The target was a YCII-related domain-containing protein from Actinomycetes. Its binding site was a helical stretch mixing acidic and hydrophobic side chains, together with neighbouring strand and loop residues.

Target sequence: MFVVLLHYTAPESEIDMRLVDHYEWISRHYDAGDFIAAGQQHPREGAVIIARAMPRLRLDAILATDPFVLHRLARYEVIEFRALRTIPELAKYADPLTVPS

Starting antibody Fv: VH: QVQLVQSGAEVKKPGASVKVSCKASGYTFTSYFINWMRQAPGQGLEWMGWIHSYTGKTTYADKFQGRVTFTLDTSISTAYMELSRLRSDDTAVYYCARSYPRVFELDYWGQGTLVTVSS VL: DVVMTQSPLSLPVTLGQPASISCRSSQSVVSFYENPALHWYLQKPGQSPQLLIYLVSNRYSGVPDRFSGSGSGTDFTLKISRVEAEDVGVYYCMQSDPFRLTFGQGTKLEIK

Backbone model:
């Protein structure tokens, strides 16, 4: 799984002008099953996205299409972790190699 | 003072088109969306879509897709709504209203434009 | 599409008494990073609609404190603590998530 930290690098007014495109982008990746959860950082300096396991190059390609990145309004920091334990509701997102047979 | 002033009432025949204008003043026009709504006589409000005043990006409600077109003239801070292939059930008051991109609340509305479609 | 259902559709109220209007959505009203995009409007007779409450519970500038909003998920409520003659009109809830706006049917508030 991935923790994706979105860091705003532009004024709030410029972020706001691109919010609709960004929300459409994130909605597409929710619908595709790439993203599990998202929320705004507090204070409002960026956001956090939880992404399911995938090849790192695929995640990088997805993130490169974010309108915030395309318009130079934000940058990403990506932390990969092995999801060894989850609550039952999230079991389908656990690392497939850690599932007991 | 923020103000949205719409063009005057129109009477049209079925099959015609109508173009309603919405002139904005008192704010930075390109920082907001312009939304279009309509209200048939004695009926509720119906959202038709929006246009982003900076990028020109549009979204149309499914019911109006293919019949409605939103355009801008940013040099005069004006938005336009054109509805084609009019029918009698398009008789309504048409409103423009602005929304801010973050939450899309409609804080300022135009005065409304009555469009009557009759044979 | 998200469907917004208001109740009641007609609300006769005695002056000075409280009023309550319910709004229910067919889907949870949320945004990815923001509070629920649920707003309330009043259309007074012969006027354009005006914003009363935005983001569930925030009173718009100039709106009296007798108006309040609450709710979450699919269920939202507008309350008027003491109805005044100037409150007559049609009340609409509206959701704006995800980037498409949907109005409730309206609730006509009348003084009886």
């Amino acid at each position: 799984m991935f923790v994706v930290l979105l860091h705003y690098t532009a004024p709030e007014s410029e972020i706001d002008m691109r919010l609709v495109d960004h929300y459409e982008w994130i909605s597409r990746h929710y619908d595709a099953g790439d993203f599990i959860a998202a929320g705004q950082q507090h204070p409002r300096e960026g956001a956090v996205i939880i992404a399911r396991a995938m090849p790192r190059l695929r995640l990088d390609a997805i993130l490169a299409t974010d309108p915030f990145v395309l318009h130079r309004l934000a940058r990403y920091e990506v932390i990969e972790f092995r999801a060894l334990r989850t609550i039952p509701e999230l079991a389908k997102y656990a690392d497939p190699l850690t599932v007991p047979s | 003072q923020v103000q949205l002033v719409q063009s005057g009432a129109e009477v049209k025949k079925p099959g015609a088109s109508v173009k309603v204008s919405c002139k904005a003043s008192g704010y930075t026009f390109t920082s907001y969306f312009i939304n279009w709504m309509r209200q048939a006589p004695g009926q509720g409000l119906e959202w038709m879509g929006w246009i982003h005043s900076y990028t020109g990006k549009t979204t149309y409600a499914d019911k109006f897709q293919g019949r409605v077109t939103f355009t801008l003239d940013t040099s005069i801070s004006t938005a336009y709504m054109e509805l084609s292939r009019l029918r009698s059930d398009d008789t309504a008051v048409y409103y423009c209203a602005r929304s801010y991109p973050r939450v899309f609340e409609l804080d300022y509305w135009g005065q409304g434009t009555l469009v009557t479609v009759s044979s | 599409d998200v469907v917004m259902t208001q109740s009641p559709l007609s609300l006769p109220v005695t002056l000075g008494q409280p009023a309550s209007i319910s709004c229910r959505s067919s889907q949870s009203v949320v945004s990815f990073y923001e509070n629920p995009a649920l707003h309330w409007y009043l259309q007074k007779p012969g006027q354009s609609p005006q914003l009363l409450i935005y983001l569930v519970s925030n009173r718009y500038s100039g709106v009296p404190d007798r108006f309040s909003g609450s709710g979450s998920g699919t269920d939202f409520t507008l309350k008027i603590s003491r109805v005044e003659a100037e409150d007559v009109g049609v009340y609409y809830c509206m959701q704006s998530d995800p980037f498409r706006l949907t109005f409730g049917q309206g609730t006509k508030l009348e003084i009886k």

Numbering runs sequentially along each chain and follows no antibody scheme. All structures and binding changes were computational predictions, and none was checked by measurement.

Initially, the heavy-chain loops covered target Asp16, Met17 and Val20, flanked by salt bridges from heavy-chain Lys57 and Arg102. Light-chain aromatics gathered around target His22 and Tyr23.

## Round 1

Heavy-chain S31R and Y54F were predicted to strengthen binding and entered the parent sequence. Ser31 had no stable contact, whereas Arg31 formed a salt bridge with target Glu14 and lay against Met17. Phe54 kept the tyrosine's packing on that methionine. The new charge pair is the likelier explanation, though neither mutation was tested alone.

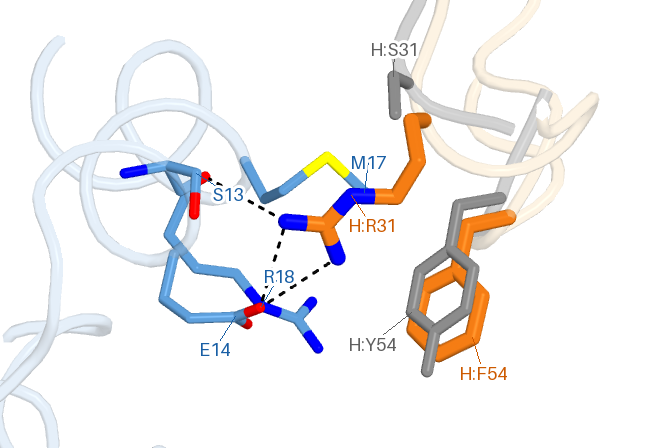
Heavy-chain S31R and Y54F near target Glu14 and Met17, with old side chains gray, new ones orange and target residues blue. Each close-up shows one of several predicted models, with close polar atoms joined by dashes; the text counts only contacts that most of the models share.

## Round 2

With heavy-chain R31H and light-chain Y33S, predicted affinity decreased, so both were discarded. His31 still touched target Met17 but lost the bridge to Glu14. Light-chain Tyr33 had hydrogen-bonded to target His22 and rested against Gly39 and Gln40, while the small serine only grazed Gln40. Heavy-chain His52 also lost its hydrogen bond to the target backbone.

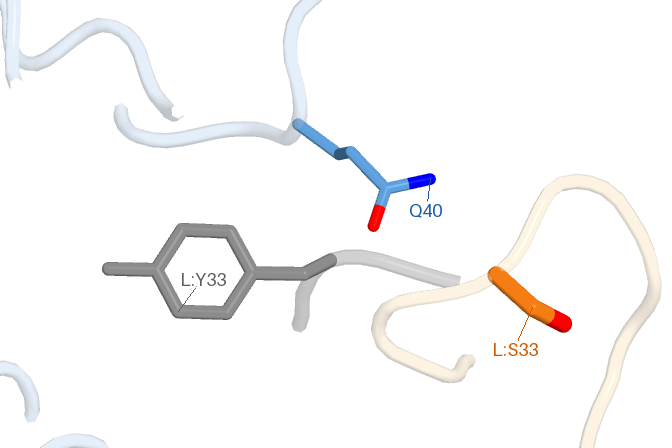
Light-chain Y33S beside target Gln40, with the old binder superimposed on the new pose.

## Round 3

Heavy-chain Y100T plus light-chain Y33F was predicted to be deleterious and was not kept. Threonine gave up Tyr100's hydrogen bond and packing with target Asp16. Phe33, lacking a hydroxyl, lost the bond to target His22 and only brushed Gln40. Either loss could have contributed.

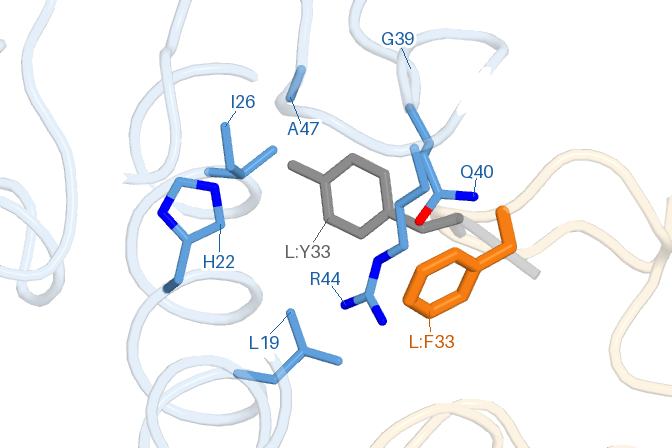
Light-chain Y33F among target Leu19, His22 and Gln40.

## Round 4

Heavy-chain K57I and light-chain Y33R were expected to reduce affinity sharply, leaving the parent sequence unchanged. The variant could not be placed reliably on the target, so its contacts are unknown. Isoleucine cannot replace Lys57's salt bridges to target Asp21 and Glu24, and Arg33 may have been repelled by target Arg44.

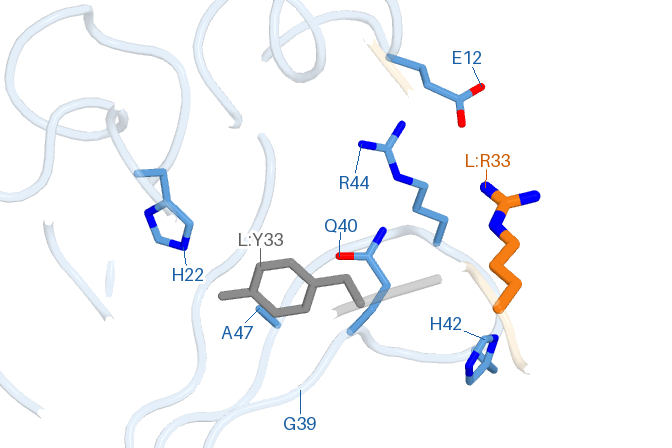
Light-chain Y33R, overlaid on the earlier design's pose, near target His22, Gln40 and Arg44.

## Round 5

Heavy-chain F33L and H52F gave much higher predicted affinity, and both were carried forward. Leu33 lost the phenylalanine's contact with target Val20. Phe52 stayed against target Met17 but gave up histidine's hydrogen bond to its backbone. Elsewhere, heavy-chain Tyr100 and Arg102 gained packing on target Met17 and Glu12, respectively, as did light-chain Tyr33 on target Tyr23. A nonpolar ring suits methionine, and the loops may have settled more closely, but the direct contacts do not explain so large a gain.

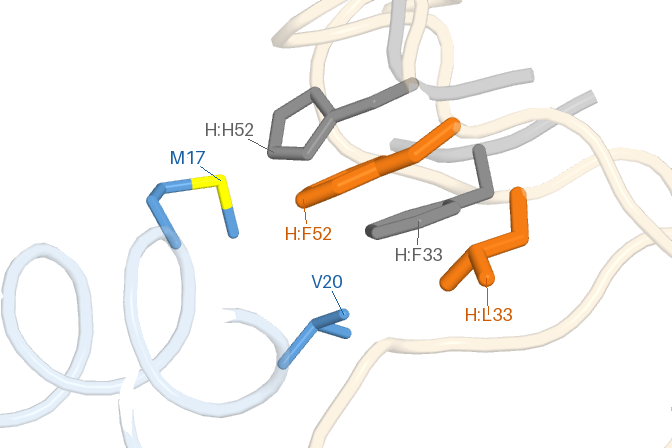
Heavy-chain F33L and H52F beside target Met17 and Val20.

## Round 6

Light-chain E34Q and F99H were predicted to be neutral and were not adopted. Gln34 lost the salt bridge to target Arg44, and His99 kept target Val20 and Glu24 but released Tyr23. New packing elsewhere may have compensated, as may the loss of a close approach between heavy-chain Arg102 and the like-charged target Arg44.

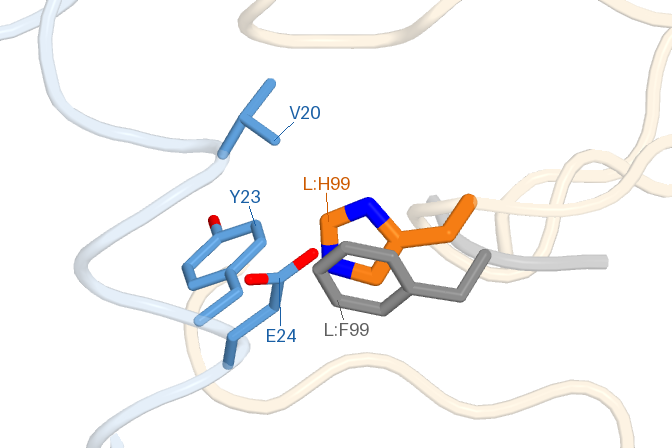
Light-chain F99H with target Val20, Tyr23 and Glu24.

## Round 7

After heavy-chain R31E and F54V and light-chain S31G, predicted affinity decreased steeply, and all were dropped. Glu31 lost arginine's bonds to target Glu14 and the Ser13 backbone, probably adding repulsion beside an acidic patch. Val54 no longer reached target Met17 or Arg18, and heavy-chain Arg102 lost its bridge to target Asp16. Gly31 removed only a faint contact with target Tyr23.

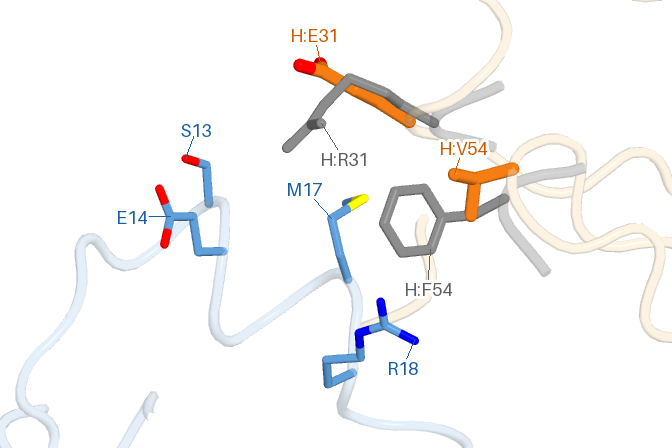
Heavy-chain R31E and F54V near target Ser13, Glu14, Met17 and Arg18.

## Round 8

Heavy-chain P101Y with light-chain P98I was predicted to weaken binding greatly and was rejected. The prolines had rested on target Met17 and Tyr23, respectively. No dependable model of the new complex emerged. Proline restricts the backbone, so altered loop shapes are one possible cause, and crowding by larger side chains is another.

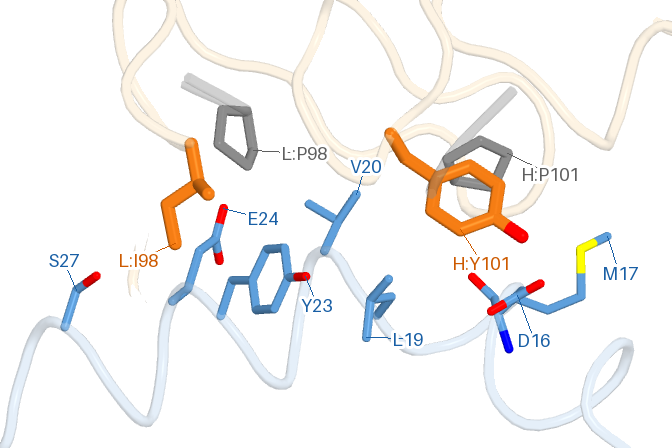
Heavy-chain P101Y and light-chain P98I along target Met17, Val20 and Tyr23.

## Round 9

Heavy-chain W50L and light-chain F32W were predicted to be strongly deleterious, so the parent sequence stood. Trp32 kept the phenylalanine's contacts, reached target Ala38 and hydrogen-bonded to Ser27. Leu50, however, lost target Val20, as did heavy-chain Lys57, and heavy-chain Phe52 came off target Met17. Loosening of this hydrophobic patch plausibly outweighed the added light-chain contacts.

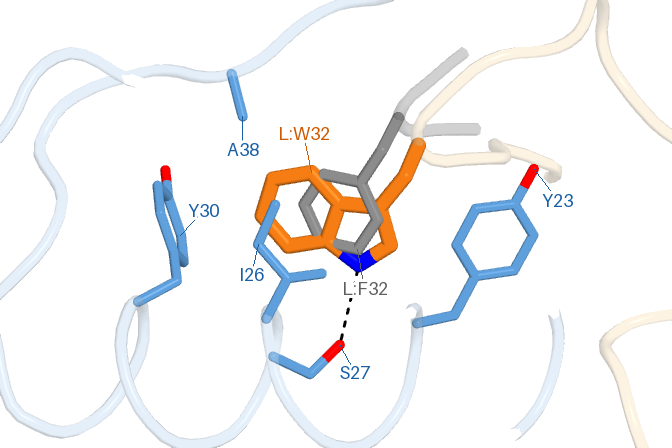
Light-chain F32W beside target Tyr23, Ser27 and Ala38.

## Round 10

For heavy-chain F104Y with light-chain F32T, predicted affinity was lower, and neither was retained. Tyr104 still met target Val20. Thr32 kept target Tyr23 and made a backbone hydrogen bond to Gln40, but surrendered Ile26, Ser27 and Tyr30. Light-chain Glu34 also lost its salt bridge. The new polar bond apparently could not repay these losses.

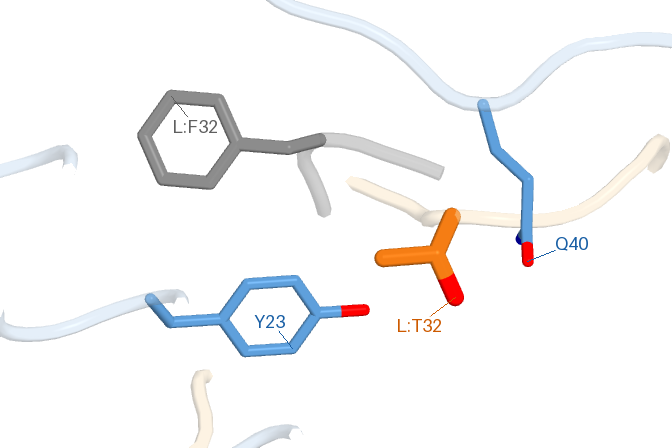
Light-chain F32T near target Tyr23 and Gln40, with the old binder superimposed on the new pose.

## Round 11

Heavy-chain K57Y and light-chain P98S were expected to reduce affinity and were set aside. Tyr57 touched target Asp21 in place of lysine's Val20 packing and Glu24 salt bridge, while Ser98 left target Tyr23. Heavy-chain Arg102 also lost its bridge to target Asp16, so poorer charge pairing may have contributed.

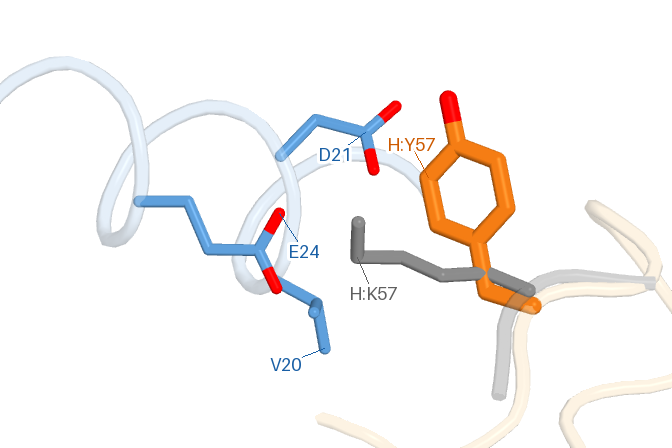
Heavy-chain K57Y with target Val20, Asp21 and Glu24.

## Round 12

Heavy-chain F104M with light-chain Y33F and P36T was expected to enhance affinity, and this variant became the parent sequence. Met104 lost target Val20, Phe33 traded the tyrosine's contacts, including the His22 hydrogen bond, for target Leu19, and position 36 had no lasting contact before or after. Light-chain Phe99 also reached target Leu19, while light-chain Glu34 exchanged its bridge to target Arg44 for a hydrogen bond to His42.

Repacking around Leu19 may have helped, but no single mutation can be credited. Since Y33F also appeared in round 3, that decline may have come from Y100T or from the different surroundings.

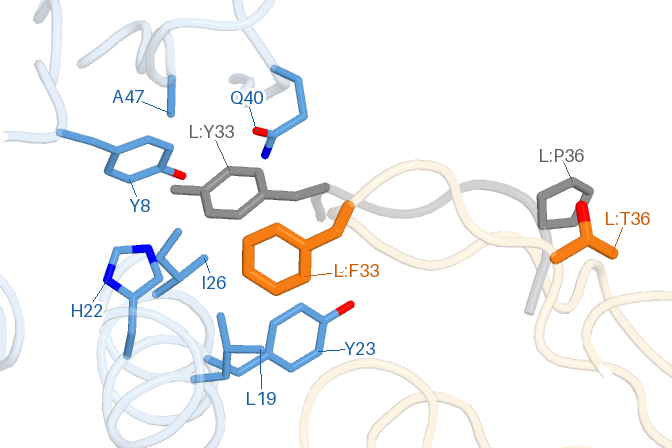
Light-chain Y33F and P36T near target Leu19, His22 and Tyr23.

## Round 13

Heavy-chain F52R and P101M made predicted affinity far lower and were discarded. Arg52 left target Met17 for a salt bridge with Asp21, and Met101 met target Leu19 and Val20 instead of Asp16 and Met17. Heavy-chain Tyr100 also lost Met17, and Lys57 lost target Val20 and Glu24. Uncovering the methionine probably cost more than the new bridge supplied.

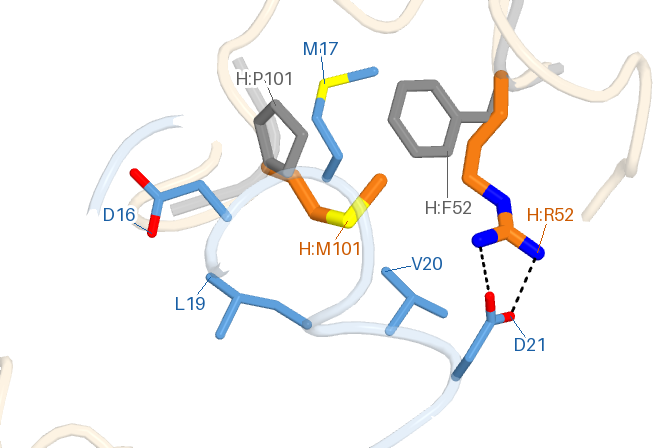
Heavy-chain F52R and P101M around target Met17, Val20 and Asp21.

## Round 14

Heavy-chain Y100K and light-chain F32I were predicted to weaken binding and went no further. Despite its complementary charge, Lys100 formed no stable contact to replace tyrosine's hold on target Asp16 and Met17. Ile32 kept target Tyr23 but lost Ile26, Ala38 and Gly39. Both sites seemed to suit a broad ring.

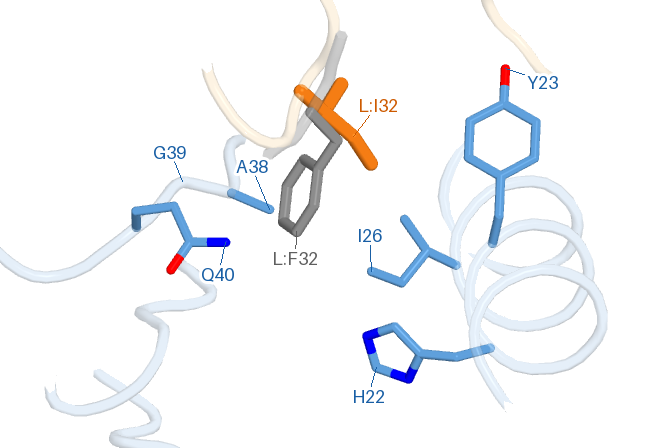
Light-chain F32I beside target Tyr23, Ile26, Ala38 and Gly39.

## Round 15

With heavy-chain F52I and light-chain F32I and E34F, predicted affinity decreased, and the parent sequence was retained. Ile52 touched target Val20 instead of Met17, and Ile32 lost target Ile26 and Gly39. Phe34 met target Leu19 but gave up Gln40 and the His42 hydrogen bond. These possible costs could not be separated.

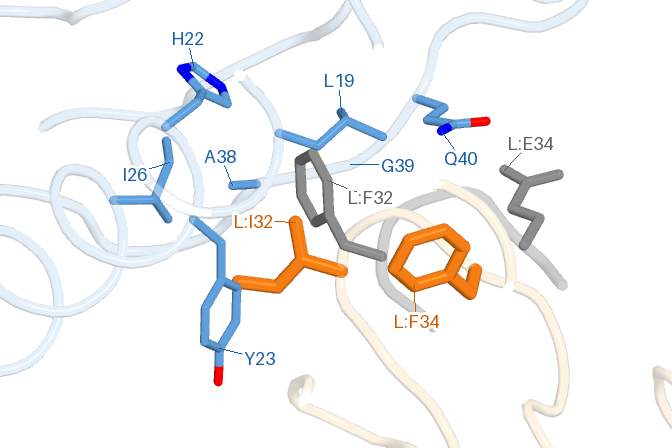
Light-chain F32I and E34F near target Leu19, Tyr23, Ala38 and Gln40.

The best design overall came from round 12, with predicted affinity far higher than at the start. It carried heavy-chain S31R, F33L, H52F, Y54F and F104M, plus light-chain Y33F and P36T.

Final sequence: VH: QVQLVQSGAEVKKPGASVKVSCKASGYTFTRYLINWMRQAPGQGLEWMGWIFSFTGKTTYADKFQGRVTFTLDTSISTAYMELSRLRSDDTAVYYCARSYPRVMELDYWGQGTLVTVSS VL: DVVMTQSPLSLPVTLGQPASISCRSSQSVVSFFENTALHWYLQKPGQSPQLLIYLVSNRYSGVPDRFSGSGSGTDFTLKISRVEAEDVGVYYCMQSDPFRLTFGQGTKLEIK

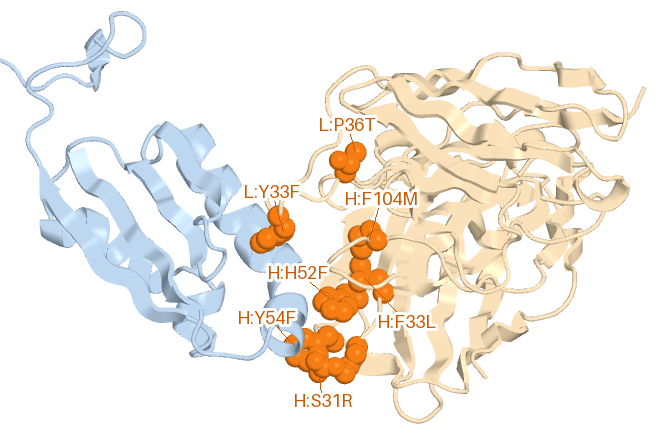
The final complex, with the target pale blue, the binder pale orange and side chains that differ from the start as orange spheres.

The predictions favored a hydrophobic cover over target Met17 and Val20, built from heavy-chain Trp50, Phe52, Phe54, Pro101 and Tyr100, the last also hydrogen-bonding to target Asp16. Around it, they favored long positive side chains: heavy-chain Arg31 facing target Glu14, Lys57 facing Glu24, and Arg102 facing Glu12 and Asp16. The preferred light-chain surface placed aromatics at 32, 33 and 99 and proline at 98 over target Leu19, Tyr23 and Ile26, with a polar residue at 34.

Designs fared worse in the predictions when they removed the positive charges at heavy-chain 31 or 57, uncovered target Met17, replaced the contacting prolines, or lost the rings at heavy-chain 50 or 100 or light-chain 32 or 33. Because mutations always came in groups, each preference remains an inference, but an extra hydrogen bond or salt bridge repeatedly failed to rescue a design that had lost established packing.